# Nanobody variants against ApaG

The target is protein ApaG from Vibrio cholerae serotype O1.

Target sequence: MDVSLPCIKIQVQTRYIEEQSNPEYQRFVFAYLITIKNLSSQTVQLMSRRWLITDADGKQTVVEGDGVVGEQPRIKANDEYTYSSGTALDTPVGVMQGQYLMIDEQGESFTVEIEPFRLAVPHVLN

Starting nanobody, numbered sequentially along the chain: QVQLVESGGALVQPGGSLRLSCAASGFTISNSDIRWYRQAPGKEREWVATIDPFAIHIAYEDSVKGRFTISRDDARNTVYLQMNSLKPEDTAVYYCAKLESWLDPYPGKISWGQGTQVTVSS

Computed backbone of the complex, before any changes:
């Protein structure tokens, strides 16, 4: 009897979006591009997300909802799913972390942790 | 108000090409997650392609990769789907769609255009 969780790898890339930001009004918009790699032997489906977003002042915001970007993607064995979204911070630096709730082919739910990743306005050194 | 108007659907022979247009109003297309979906008769609507704000990410469904290209013209507030090497399986009503809000938190709702018919047959 094999009691193992599906192996899912999360990769995150981030980008400061100057065009939607306004530092004079303390608005700093960041994109995050997430790749979800299904390294297991079965199809999994992403059902919901939960984010904890912490800004430089220590303010924490929790975001929860069904799916991602309007989808609950099914990710076949040895395949991947990539999407982007964004968030606005009141500060030029913050951290995001969270989890996805997924189901396997048997309909059993499991959680995938997303390690903390940094959101930061890039610095230009002279 | 958000409005999406598709055009360019036609009858073409297999192997042919079409370019679909999606003219947007009521929002700025460069700030938006814009997608193409298609729906063949008797089937569920399926995702075809996505272009994210500022082209951060461009993605395609496997069966259209290498044949279809999504692009946008920010000055005209218009998204395009260039469809090459068309197959009978590509026959469908093609819809332009906008994710209501790309920023989290978002409701996950999609705003739809009215669709344009693409028919690939001899």

All structures and binding effects described here come from computation rather than measurement.

## Step 1: N31->D, I56->L, H57->L, Y106->V

With these four swaps, the binder is expected to bind about as tightly as the starting design, which is retained. In CDR1, D31 rests against target Q20, which N31 only grazes. In CDR2, L56 keeps target R15 but loses I17, while L57 gives up target L33 and a hydrogen bond to the T82 backbone, and gains Y83. In CDR3, V106 loses the tyrosine's packing on target R49, V68 and V69 and its hydrogen bond to the V69 backbone. New backbone hydrogen bonds from binder D104 and P105 may compensate.

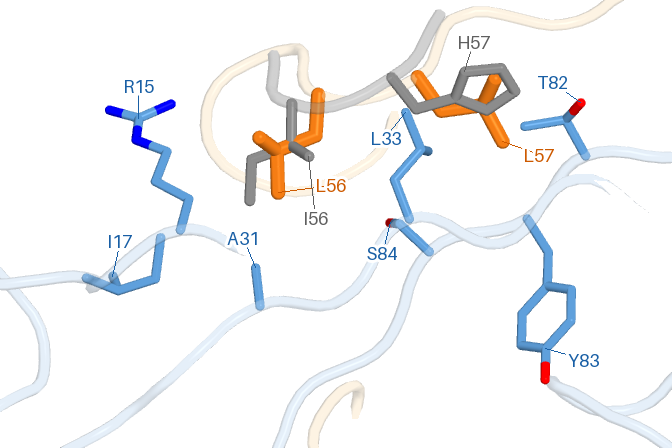
H57->L and I56->L near target R15, I17, L33 and T82, with old side chains in gray, new ones in orange and target residues in blue. Throughout, dashed lines are the polar contacts of just the one model drawn; the description keeps to bonds found in a majority of the models.

## Step 2: L99->M, W102->T, D104->W, Y106->Q

This set of CDR3 swaps produces far looser predicted binding than the starting design and is dropped. Beforehand, binder W102 lies against target A31 and the S84–G86 strand, binder D104 forms a salt bridge with target R49, and binder L99 and Y106 cover target V69. The variant cannot be placed reliably on the target. Losing aromatic surface and a charge pair together is a plausible cause, but no single swap can be blamed.

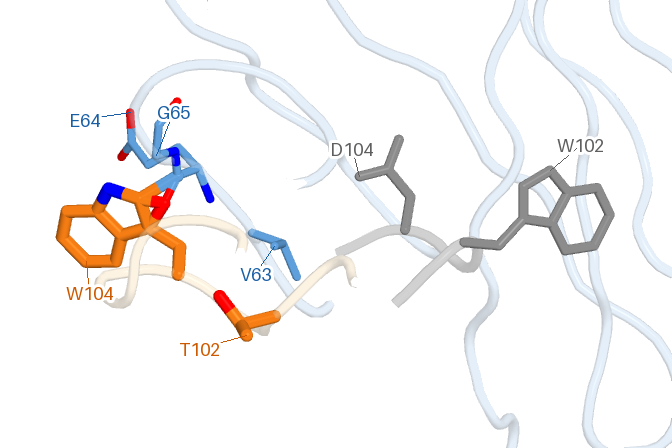
D104->W and W102->T near target V63, E64 and G65, with the old binder laid onto the new pose.

## Step 3: N31->S, I56->L

Once these two swaps are made, binding is expected to stay level with the starting design, which remains the best design so far. S31 grazes target Q20 as the asparagine does, and L56 meets target R15 and I17 as the isoleucine does. Small shifts elsewhere, including a lost hydrogen bond from binder Y37 to target E71, have no evident net effect.

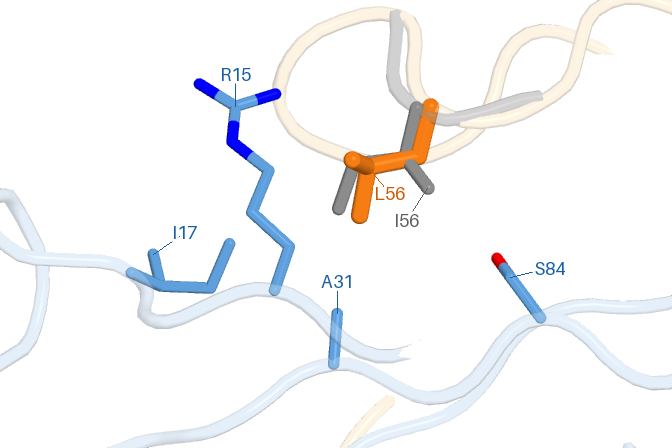
I56->L beside target R15, I17, A31 and S84.

## Step 4: D52->G

Carrying D52->G, the binder is predicted to bind slightly better, and the swap is kept. The CDR2 aspartate hydrogen-bonds to target S84, whereas glycine makes no lasting contact. Binder H57 now packs against that serine and hydrogen-bonds to it, while binder W102 loses its hydrogen bonds there. One reading is that a single hydrogen bond does not repay the cost of partly burying a carboxylate.

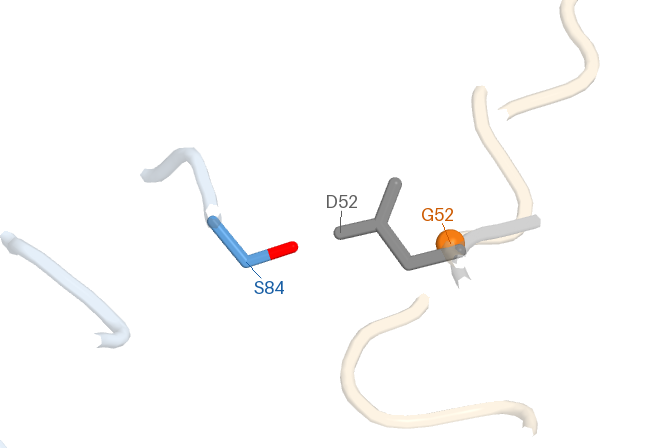
D52->G beside target S84.

## Step 5: I56->L

For I56->L alone, the prediction is essentially unchanged binding, so the D52->G variant stays the best design so far. Isoleucine here touches target R15 and S84, and leucine adds A31. The two equally sized hydrophobic side chains appear interchangeable.

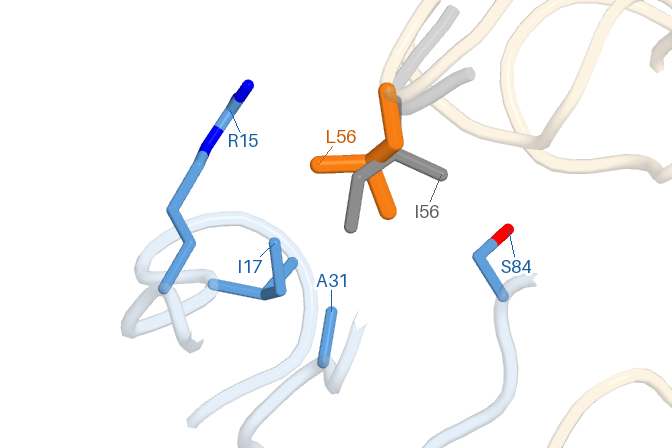
I56->L with target R15, I17, A31 and S84.

## Step 6: I56->W

Where I56->W is made, modelled affinity is preserved, and the swap is not taken forward. The indole keeps target R15 and S84 and extends over A31, Y32 and L33. Meanwhile, binder H57 trades its contacts with target Y83 and S84 for T82. Position 56 seems to have room for bulk without profiting from it.

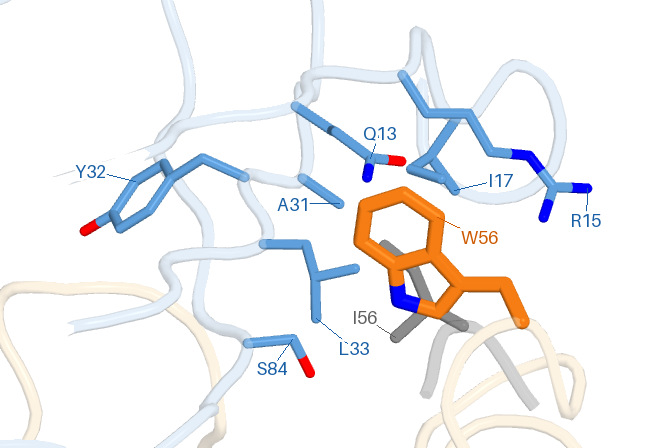
I56->W among target R15, A31, Y32, L33 and S84.

## Step 7: S30->Y, I110->L

Compared with the best design so far, this pair produces tighter predicted binding, and both swaps are kept. In CDR1, S30 has no stable contact, while the longer Y30 just reaches target E19. In CDR3, L110 loses the isoleucine's faint contact with target G70. Binder H57 also regains packing on target T82. These small changes do not clearly explain the gain or show which swap supplies it.

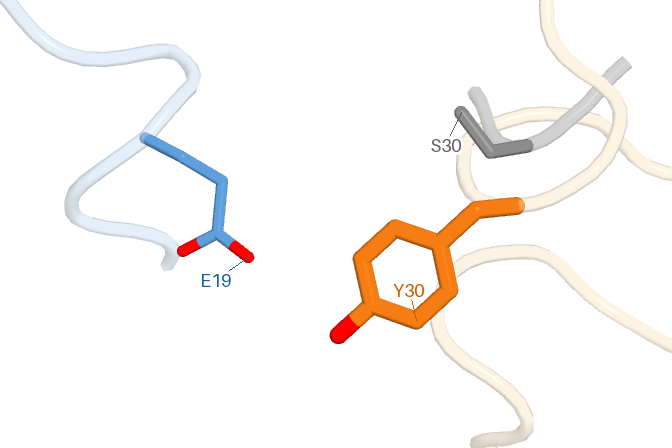
S30->Y beside target E19.

## Step 8: I29->V, N31->T, A55->G, I56->L

With these four swaps in place, binding is expected to increase slightly, and all are carried forward. Binder positions 29 and 55 make no persistent contact before or after, and T31 brushes target Q20 much as N31 does. L56 adds target A31 to the isoleucine's contact with S84. Because I56->L alone is neutral in step 5, the gain may involve the other swaps, perhaps through loop shape.

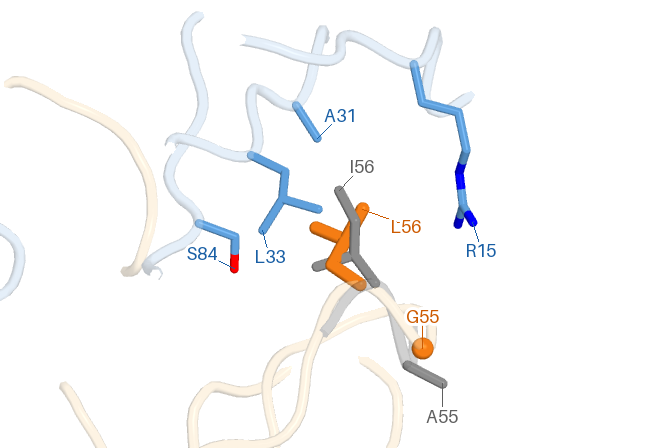
I56->L and A55->G near target R15, A31, L33 and S84.

## Step 9: W102->Y, L103->W

Carrying these two CDR3 swaps, the binder is predicted to bind far worse than the best design so far, and both are dropped. W102 lies against target V29, A31, S85 and G86, with its backbone hydrogen-bonded to the last two, and binder L103 also rests on target G86. No reliable bound arrangement emerges for the variant. A smaller ring at 102, a bulkier neighbor at 103, or both may spoil the close approach that backbone pairing needs.

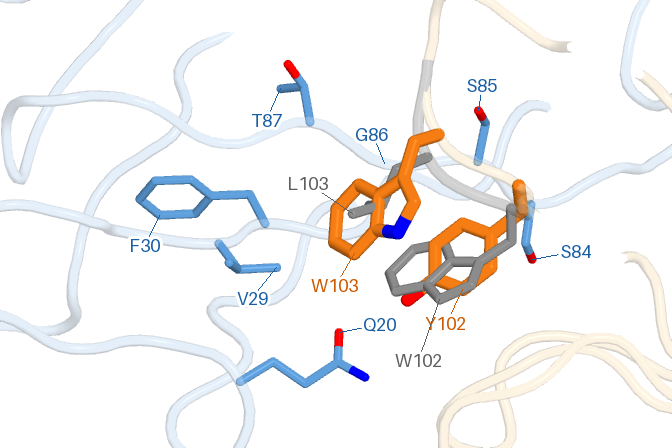
W102->Y and L103->W near target V29, S84, S85, G86 and T87.

## Step 10: H57->L

For H57->L, computed binding is about unchanged, and histidine stays. Leucine keeps the packing on target L33, T82 and Y83 but neither touches nor hydrogen-bonds to S84, which binder W102 engages instead. This suggests that the histidine's hydrogen bond is replaceable and that a nonpolar side chain can cover this patch.

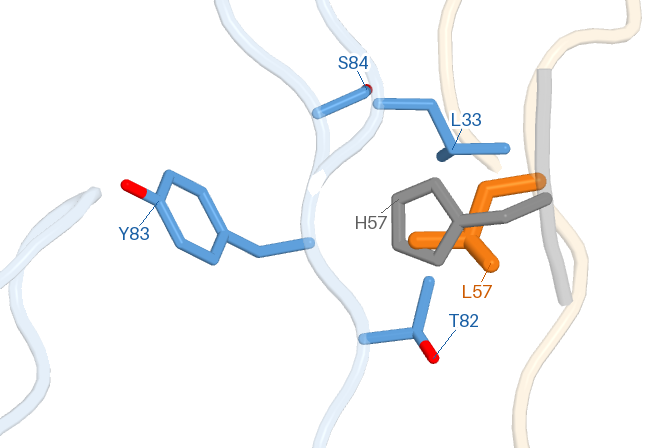
H57->L against target L33, T82, Y83 and S84.

## Step 11: G52->A

Where G52->A is made, predicted affinity climbs, and the variant becomes the best design so far. Unlike glycine, alanine lightly touches target S84. Binder H57 releases its hydrogen bond to that serine, while binder W102 packs against it and bonds to both its side chain and backbone. Step 10 shows a similar rearrangement without a gain, so the methyl group itself may help, by filling a small gap or steadying CDR2 without the charge of aspartate.

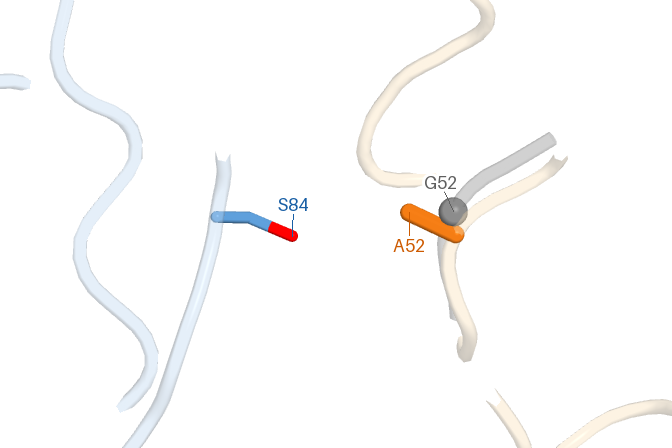
G52->A beside target S84.

## Step 12: D104->F

With D104->F, the binder is expected to bind less tightly, so aspartate is retained. D104 forms a salt bridge with target R49, hydrogen-bonds to Y32, rests on V63 and pairs with the G86 backbone. Phenylalanine only skims target R27, G86 and A88, and binder P105 and Y106 lose their packing on target V63 and V69, respectively. The site appears to favor a compact acidic group, whose polar bonds a phenyl ring cannot reproduce.

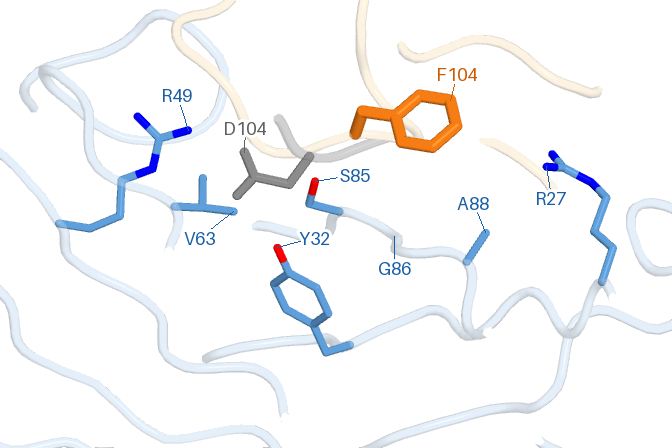
D104->F with target R27, Y32, R49, V63 and G86.

## Step 13: T31->S, A52->S, H57->G, G108->A

Against the best design so far, these swaps produce looser predicted binding, and none is kept. S31 still grazes target Q20, S52 gains a hydrogen bond to target S84, and A108 settles against target V69 as binder Y106 loses its packing there. G57 forfeits all of the histidine's packing on target L33, T82 and Y83. Since leucine is tolerated at 57, removing that side chain is a likely cause, though it is not tested alone.

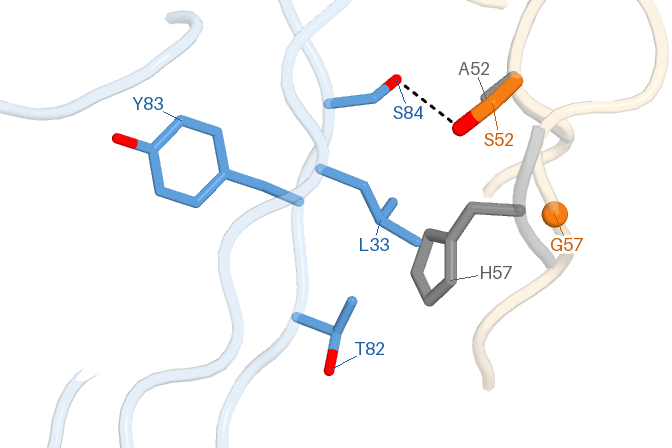
H57->G and A52->S near target L33, T82, Y83 and S84.

## Step 14: F54->L

Once F54->L is introduced in CDR2, binding is expected to decrease, and phenylalanine stays. Leucine preserves the backbone hydrogen bond to target R15 and the packing on I17, but no longer reaches Q20 in the adjoining helix. Binder W102 also loses a hydrogen bond to target S84. The flat ring probably spans this surface better than a shorter, branched side chain.

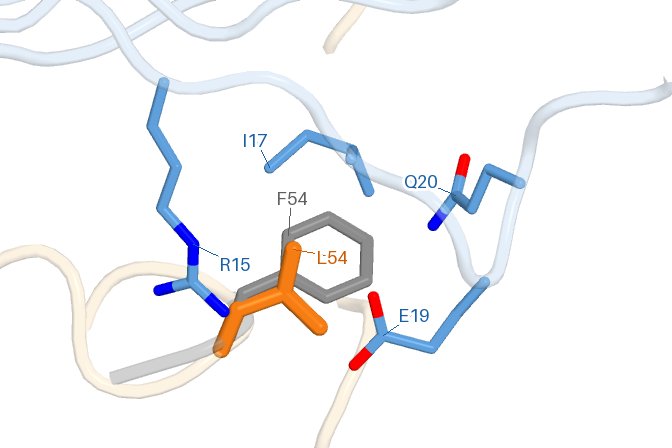
F54->L beside target R15, I17, E19 and Q20.

## Step 15: F54->W

Carrying F54->W, the binder is predicted to bind worse than the best design so far, and the swap is dropped. Tryptophan keeps the contacts with target R15, I17 and Q20 and adds packing and a hydrogen bond to E19, so local contacts do not explain the decline. Farther away, binder P105 and Y106 lose their packing on target V63 and V69, which may mean the larger ring shifts how the nanobody sits.

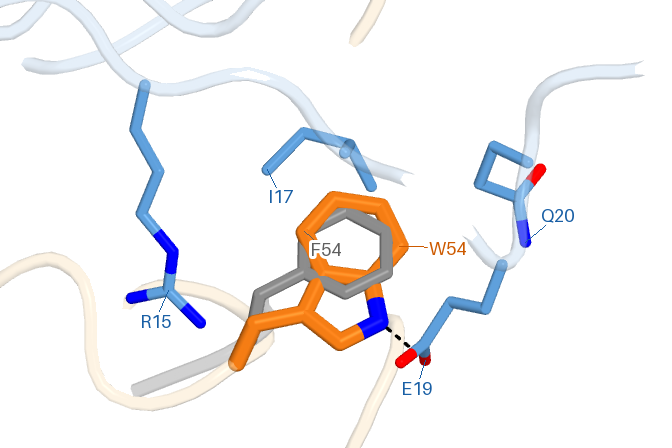
F54->W beside target R15, I17, E19 and Q20.

## Best design overall

The step 11 variant ranks highest. It differs from the start by I29->V, S30->Y, N31->T, D52->A, A55->G and I56->L, and is predicted to bind far better, with a confidently modelled interface.

Final sequence: QVQLVESGGALVQPGGSLRLSCAASGFTVYTSDIRWYRQAPGKEREWVATIAPFGLHIAYEDSVKGRFTISRDDARNTVYLQMNSLKPEDTAVYYCAKLESWLDPYPGKLSWGQGTQVTVSS

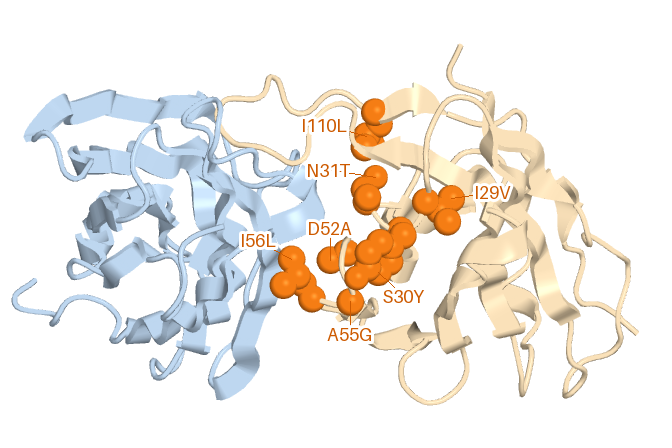
The final complex, with the target in pale blue, the binder in pale orange and side chains that differ from the start as orange spheres.

## What the predictions favor against ApaG

The predictions favor a CDR3 that lies closely along target strand S84–T87, with binder W102 and L103 supplying hydrophobic packing and an acidic D104 meeting target R49 and Y32. Binder R35 and Y37 add polar bonds to target E71, although neither is varied.

In CDR2, they favor a small, uncharged alanine at 52, phenylalanine at 54, and histidine or leucine at 57 to cover target L33, T82 and Y83. Binder position 56 accepts isoleucine, leucine or tryptophan. The changes to avoid are replacing W102 and L103 together, trading the charge at 104 for an aromatic ring, shrinking or enlarging F54, and probably removing the side chain at 57.